# Reading a minibinder's interface with a DUF1440 protein, swap by swap

We start with a helical minibinder of 84 residues, modelled against a largely hydrophobic, helical surface of its target, a DUF1440 domain-containing protein from the Terrabacteria group.

Here is the target: MGSTTPLGAVVRGLVAGAVGTLAMDALLYARYRHGGGQENWRRWEFSGDVHGWDDAPAPAQVGRRLVEGVFQRKLPDSRARLVNNITHWAYGIVAGASYGLLAGSTSKPRVSFGPLFGAGVWATGYVVLPPAGLYKQIWKYDRVTLAKDLSAHLLYGTTTAAAFAALARR

And here is the starting binder: MTKKQKLMIKLIKLFIKHDSKQSNFFDFLIDNSDKIIDAVKDSDDDDDAVDDLLDALKSAKKNGKSDAFKVFLLLQKFFFSVIL

The two are predicted to dock like this:
Amino acid sequence: MGSTTPLGAVVRGLVAGAVGTLAMDALLYARYRHGGGQENWRRWEFSGDVHGWDDAPAPAQVGRRLVEGVFQRKLPDSRARLVNNITHWAYGIVAGASYGLLAGSTSKPRVSFGPLFGAGVWATGYVVLPPAGLYKQIWKYDRVTLAKDLSAHLLYGTTTAAAFAALARR
Amino acid sequence: MTKKQKLMIKLIKLFIKHDSKQSNFFDFLIDNSDKIIDAVKDSDDDDDAVDDLLDALKSAKKNGKSDAFKVFLLLQKFFFSVIL
Repeated sequence: MGSTTPLGAVVRGLVAGAVGTLAMDALLYARYRHGGGQENWRRWEFSGDVHGWDDAPAPAQVGRRLVEGVFQRKLPDSRARLVNNITHWAYGIVAGASYGLLAGSTSKPRVSFGPLFGAGVWATGYVVLPPAGLYKQIWKYDRVTLAKDLSAHLLYGTTTAAAFAALARR
Repeated sequence: MTKKQKLMIKLIKLFIKHDSKQSNFFDFLIDNSDKIIDAVKDSDDDDDAVDDLLDALKSAKKNGKSDAFKVFLLLQKFFFSVIL
């Protein structure tokens, strides 16, 4: 007893993914500041340095393709910042739903699933984004960059798993 | 909308429709495999991601839960192909 439907697992996963995204962004912001970044957290979190599509990072370009493809409309440059922020959070939240579907299908959701999940999310970016032209091939990144990125995703995955396990105990 | 986008929405609707009868996602996939296979076939999309998903669905229908994780992974590949 106490099991939830697949949709209930998705909802708990969505919430857990939001918690995980917040934890990851805290790490990324700390690294940003230690590396000499000068934006405050609010401006950094809301993509304050995105000025248009030409210099927009991967989340903005993914979101652009989704919105323009579904609605058959071109988005102006002024929307790149908003789309970047929404897509970043949506990706973390939706990936959490995917975790919820898997972990909710086990008899006991374990926090130890988190690092594997986080590594999987990290790996997916380097599989999916290069063919779309949004990332370089993984071997063209230096090892420190890859390791930092992996560690951020391990934190995301572990935090998501812990939050999901906490929600499942209710 | 593209054929892939329409398929994605149809699959989400099917998941929501049958949720109350299922204890977990893998049971959903197995118990509703025929409906899911029909939706994928009806999409008339010959993309590799859709073909791989269809093959995995047929395998999971035949072999049960041992192949359902592959369906999950290929659903994710398909959803990324819709986005990108």

Every structure and binding verdict you will hear about is computed, and none has been measured.

From the binder's first helix, F15 rests on target P6, L7, V10 and L101, while D19 hydrogen-bonds near the target's N-terminus. From the second helix, F25 and F26 cover target L101, L102 and S105. The fourth helix sets F69, F72 and Q76 against the target stretch from S98 to L102, and F80 against target T124 and V128.

Each round makes one or two swaps in the binder, working from the best design so far, which I call the template.

## Round 1: N24F+L84E

We swap two loop residues: N24, which leans on target S105, and the terminal L84, which touches target V62. With N24F+L84E in place, the target is predicted to be engaged worse than by the template. No reliable pose emerges, so we have no new contacts to read. A ring may crowd the loop, or a carboxylate may suit the valine poorly, but we cannot separate the two.

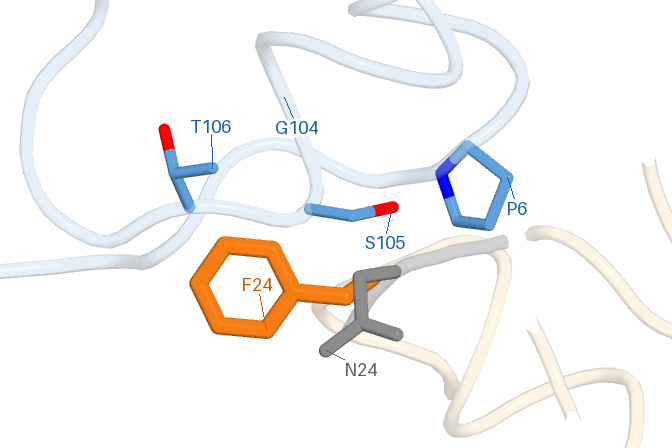
N24F near target P6, G104, S105 and T106, with the old side chain gray, the new one orange and target residues blue. The close-ups each come from a single predicted structure, whose polar contacts are dashed; the discussion ignores those that don't recur across predictions.

## Round 2: L84M

Now L84 alone changes, offering target V62 a methionine. The prediction for L84M is impaired binding, and the binder's placement becomes uncertain. Both side chains are hydrophobic, so I infer that leucine's branched shape matters, and that a flexible, unbranched chain replaces it poorly.

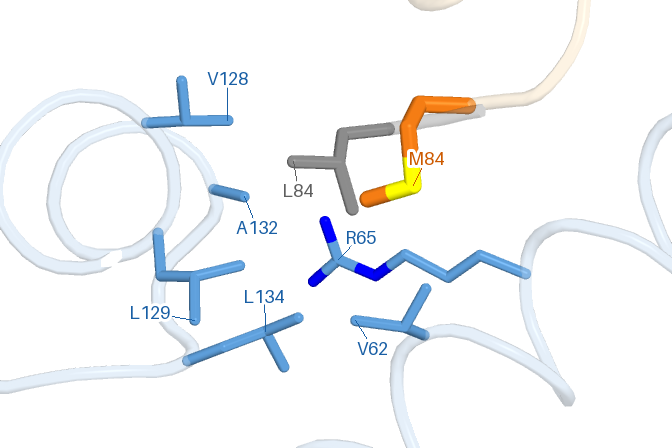
L84M among target V62, R65, V128 and L129.

## Round 3: L84K

The same leucine, on target V62, becomes lysine. Should L84K be adopted, we expect the target to be held more weakly. There is no trustworthy pose, but a positive charge would plausibly be unwelcome beside valine and the nearby target R65. Since methionine also falls short, losing the leucine may be explanation enough.

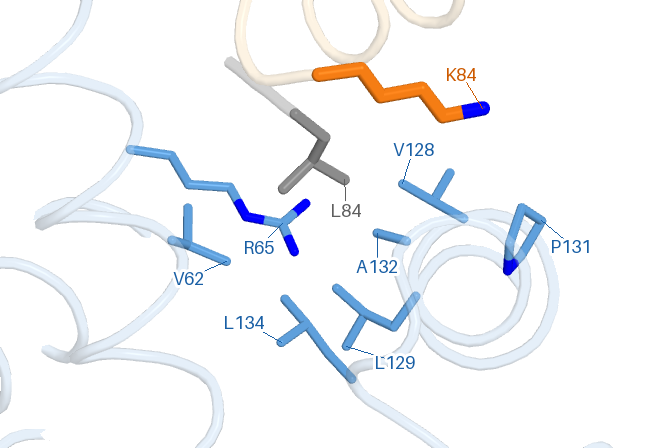
L84K laid onto the earlier design's pose, near target V62, R65 and V128.

## Round 4: D19N+N24S

Binder D19 hydrogen-bonds to target T5 and the backbone of L7, and also packs against L7; binder N24 touches target S105. With D19N+N24S in place, the target is modelled as engaged about as well as by the template, which we keep.

N19 retains both interactions with L7 but drops the bond to T5, and S24 still reaches S105. Elsewhere, binder F15 lets go of target V10. In this combination, the bond to T5 appears dispensable, perhaps because the similarly shaped amide still satisfies the target backbone.

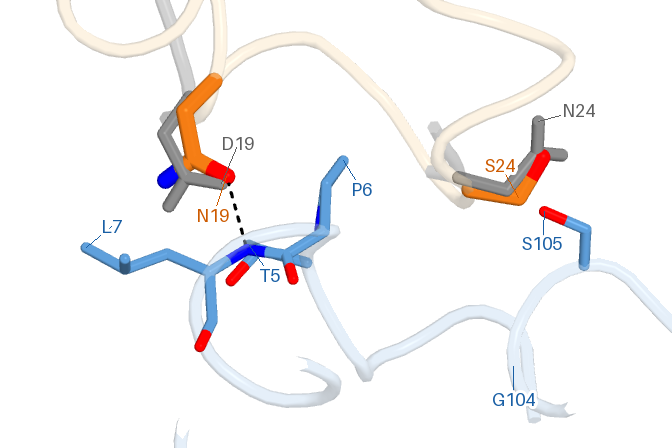
D19N+N24S with target T5, P6, L7, G104 and S105.

## Round 5: S23F+F72Y

The binder's loop residue S23 only grazes target T4 and P6, whereas F72 lies across target S98, L101 and L102. For S23F+F72Y, the computation returns impaired binding, without a dependable pose. Tyrosine might push a hydroxyl against the leucines, or phenylalanine might distort the loop. Either swap could be responsible.

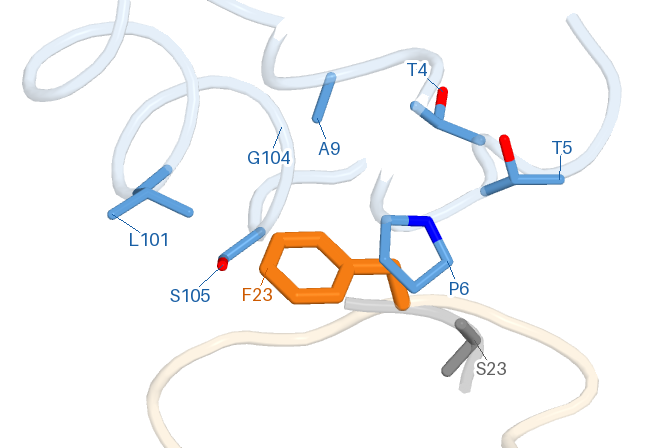
S23F near target T4, P6, L101 and S105.

## Round 6: F15E+F80T

Two binder rings change together: F15, on target P6, L7, V10 and L101, and F80, on target T124 and V128. Adopt F15E+F80T, and the predicted hold on the target weakens. We cannot place this variant with confidence. A carboxylate and a small polar side chain probably cover these mostly nonpolar patches poorly, though each one's share of the loss is unknown.

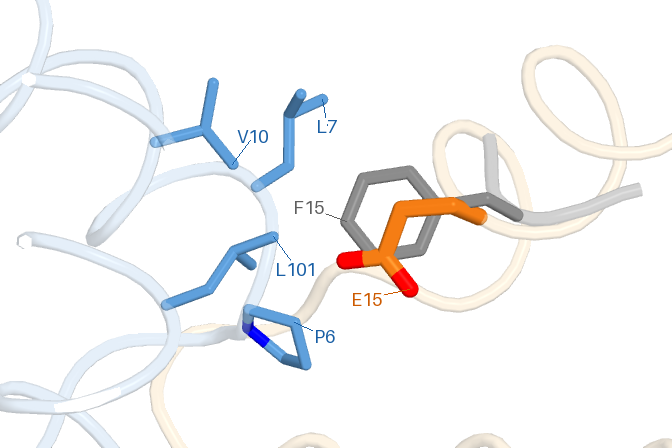
F15E laid onto the earlier design's pose, among target P6, L7, V10 and L101.

## Round 7: F25W

In the binder's second helix, F25 presses against target L101 while its backbone hydrogen-bonds to target S105. With F25W in place, predicted engagement is worse than the template's, and no clear docking arrangement appears. Tryptophan keeps the aromatic character, so its larger ring system may simply fit this spot less well.

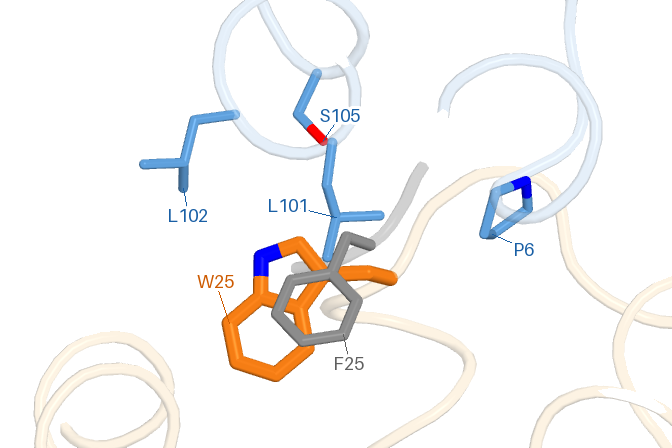
F25W beside target P6, L101, L102 and S105.

## Round 8: F25M

Next, the same ring on target L101 gives way to methionine. The modelled result for F25M is impaired binding, again with an unsettled pose. Taken with tryptophan, this suggests that hydrophobicity alone is insufficient, and that the site prefers a flat ring of phenylalanine's size.

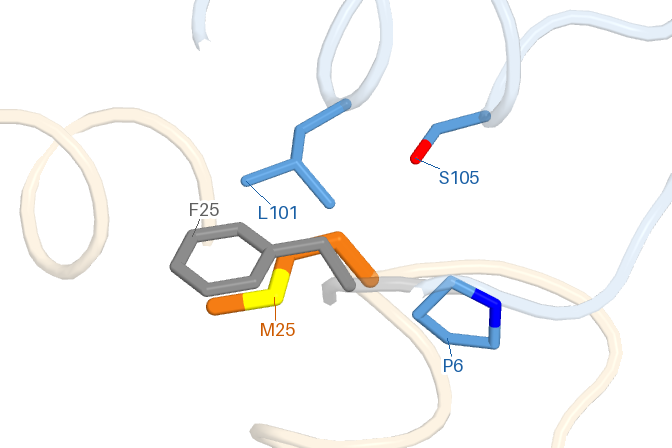
F25M beside target P6, L101 and S105.

## Round 9: D19L

We return to binder D19, with its hydrogen bonds to target T5 and the L7 backbone, and make it leucine. Should D19L be adopted, the target is expected to be held more loosely. The pose is too uncertain to read, but leucine's side chain can form neither bond. Asparagine keeps one and is tolerated in round 4, so hydrogen bonding probably matters more here than charge.

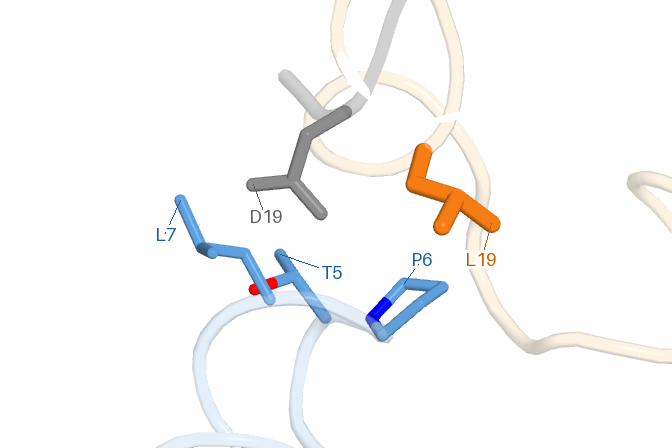
D19L next to target T5, P6 and L7.

## Round 10: K35E

K35, in the binder's second helix, has no consistent contact with the target, and glutamate reverses its charge. With K35E in place, the target is predicted to be engaged far better than by the template. This design becomes our new template.

E35 has no consistent target contact either, so its contacts do not explain the gain. One possibility is that an acid eases repulsion among the binder's many lysines, steadying the fold that presents the interface.

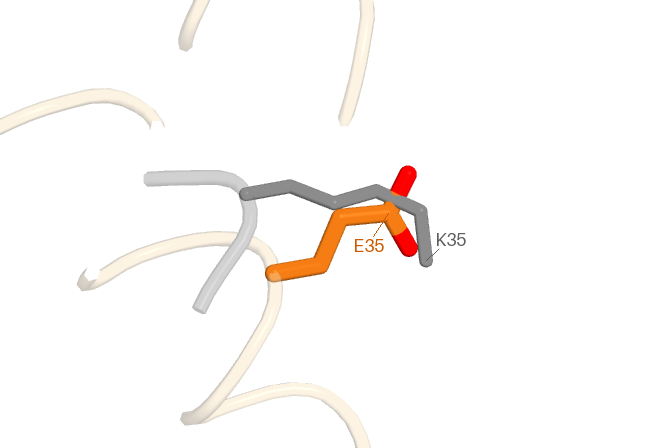
K35E, with no target residue close enough to be drawn.

## Round 11: Q22H

With E35 carried forward, we put histidine at Q22, a binder loop residue resting on target P6. The prediction for Q22H is impaired binding. H22 still meets P6, so the contacts offer no obvious cause. Perhaps flexible glutamine accommodates this loop more easily than a rigid ring does.

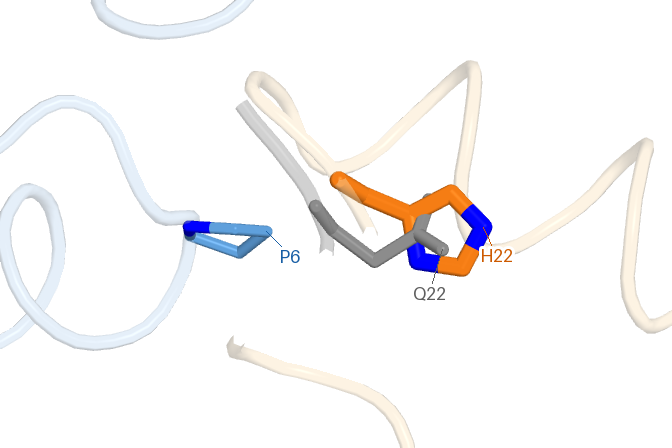
Q22H next to target P6.

## Round 12: Q22L+L84M

Binder Q22 sits on target P6, and in this template binder L84 touches both target V62 and V128. Should Q22L+L84M be adopted, we expect the target to be held far more weakly. No convincing pose survives. L84M is unfavorable alone on the earlier template, so it probably contributes. Losing a polar loop residue may add to the cost, but we have no test of Q22L alone.

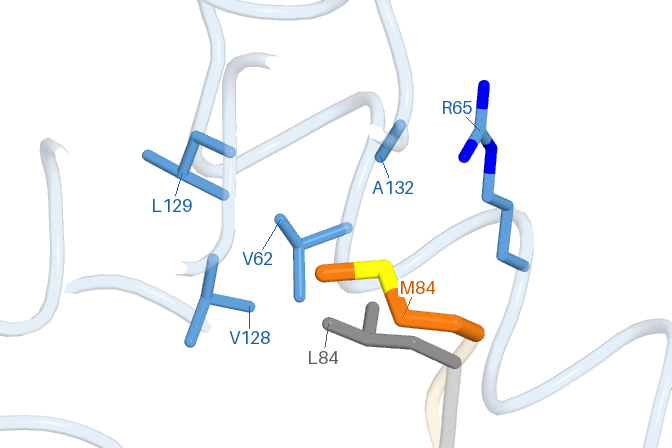
L84M near target V62, R65, V128, L129 and A132.

## Round 13: N24S

Binder N24, against target S105, now becomes serine with no accompanying swap. With N24S in place, modelled engagement falls below the template's. S24 still touches S105, leaving the reason unclear. The same swap is tolerated alongside D19N, before E35 arrives, so any cost of the shorter side chain seems to depend on the surrounding sequence.

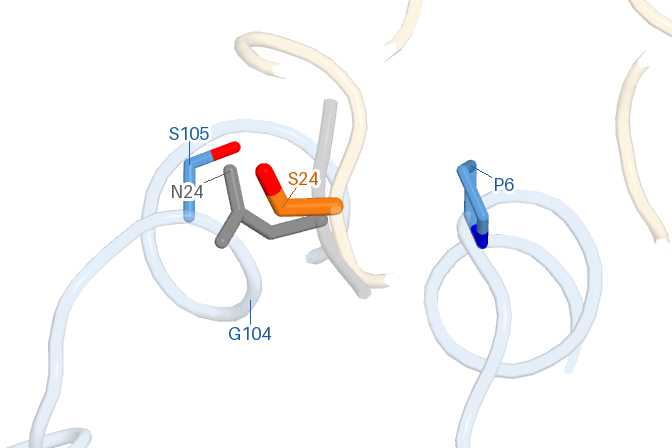
N24S with target P6, G104 and S105.

## Round 14: Q22Y

This time the binder glutamine on target P6 becomes tyrosine. For Q22Y, the computed verdict is impaired binding.

Y22 stays on P6, but its neighbors rearrange. Binder N24 gains a hydrogen bond to the backbone of target S105, and binder F25 picks up target P6. Meanwhile, binder F15 loses target V10 and L101, and binder F26 loses its backbone bond to S105. Aromatic rings often stack well on proline, yet here the adjustments seem to cost more than they return.

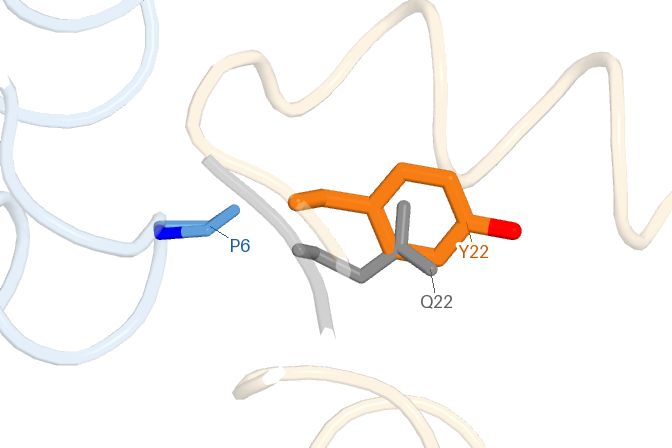
Q22Y next to target P6.

## Round 15: F25H

We revisit binder F25, with its ring on target L101 and its backbone bonded to target S105. Adopt F25H, and the predicted hold is far weaker, with no reliable placement. Histidine is flat, but smaller and much more polar, which likely makes it a poor partner for leucine. All three replacements point toward a preference for phenylalanine's combination of size, shape and nonpolar surface.

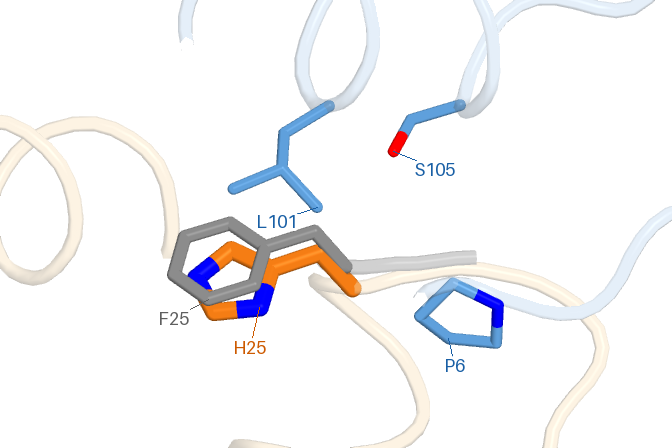
F25H beside target P6, L101 and S105.

## Round 16: Q76N

In the binder's fourth helix, Q76 hydrogen-bonds to target S98; asparagine shortens it by one methylene. With Q76N in place, the target is predicted to be engaged about as well as by the template. N76 preserves the bond, suggesting that either amide can reach the serine. The template keeps Q76.

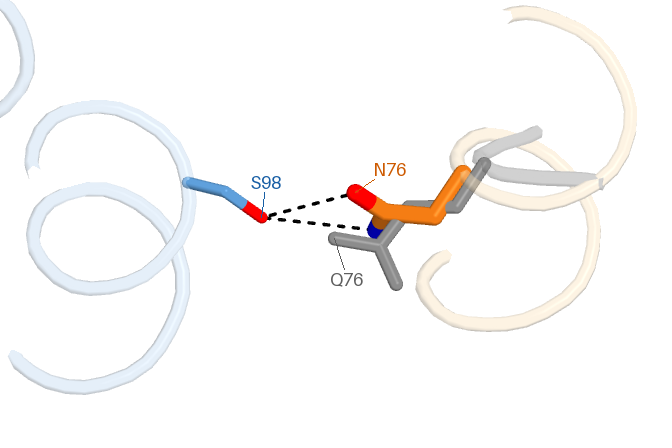
Q76N next to target S98.

## Round 17: I16L+F72W

I16, in the binder's first helix, makes no stable target contact. Binder F72, in this template, lies on target S98 and L102. The prediction for I16L+F72W is greatly improved binding, and both swaps enter the template.

L16 now packs against target L7. W72 keeps the packing on S98 and L102 and adds hydrogen bonding to S98, both its side chain and its backbone. Leucine branches farther from the backbone than isoleucine, which may help it reach, while tryptophan combines a broad nonpolar face with an NH donor. Both are plausible contributors, and neither is tested alone.

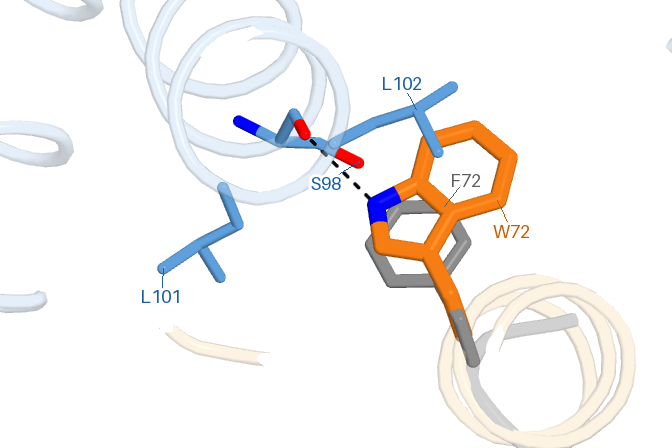
F72W with target S98, L101 and L102.

## Round 18: F28Y

F28, in the binder's second helix, just brushes target P6, and tyrosine adds a hydroxyl. Should F28Y be adopted, we expect the target to be held about equally tightly. Y28 likewise only skims P6, probably too peripheral for the hydroxyl to matter. The template keeps F28.

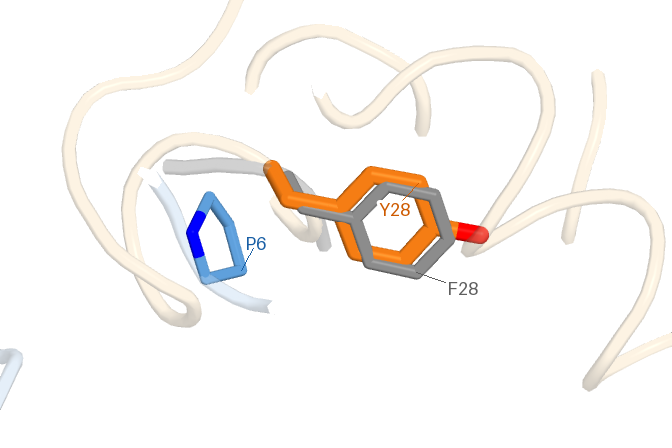
F28Y near target P6.

## What this target asks of a binder

The best design overall carries I16L+K35E+F72W. It has a confidently modelled interface and is predicted to bind far better than our starting point.

Its sequence is: MTKKQKLMIKLIKLFLKHDSKQSNFFDFLIDNSDEIIDAVKDSDDDDDAVDDLLDALKSAKKNGKSDAFKVWLLLQKFFFSVIL

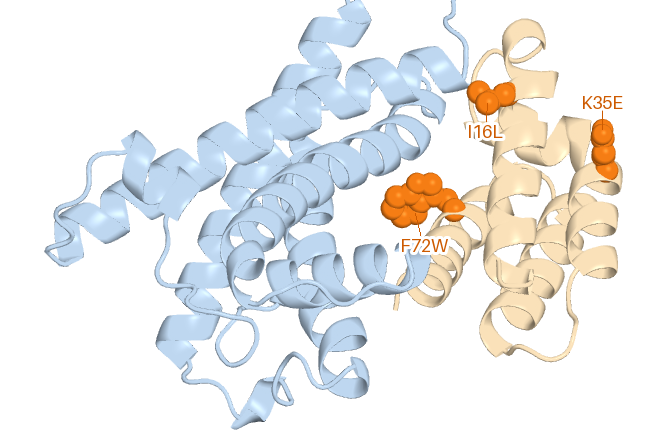
The whole final complex, with the target pale blue, the binder pale orange and the side chains changed by I16L+K35E+F72W as orange spheres.

The predictions favor a hydrophobic, largely aromatic binder face. F15 and L16 cover the patch around target L7, while F25, F26, F69 and W72 cover target L101 and L102. F80 meets target Y91, T124 and V128, and L84 meets target V62. Shape appears to count, since even hydrophobic replacements for binder F25 and L84 fare worse.

Around that face, they favor well-placed hydrogen bonds: aspartate, or perhaps asparagine, at binder position 19 for the target L7 backbone, an amide at 76 for target S98, and the backbone of 25 and 26 for target S105. They also prefer binder L16 and W72 as a pair, Q22 and N24 in the loop, and glutamate at 35, away from the interface.

For predicted binding, avoid rings at binder position 22, leucine at 19, lysine or methionine at 84, and any of the tested substitutes at 25. Be wary, too, of trading the rings at 15 and 80 together for polar side chains.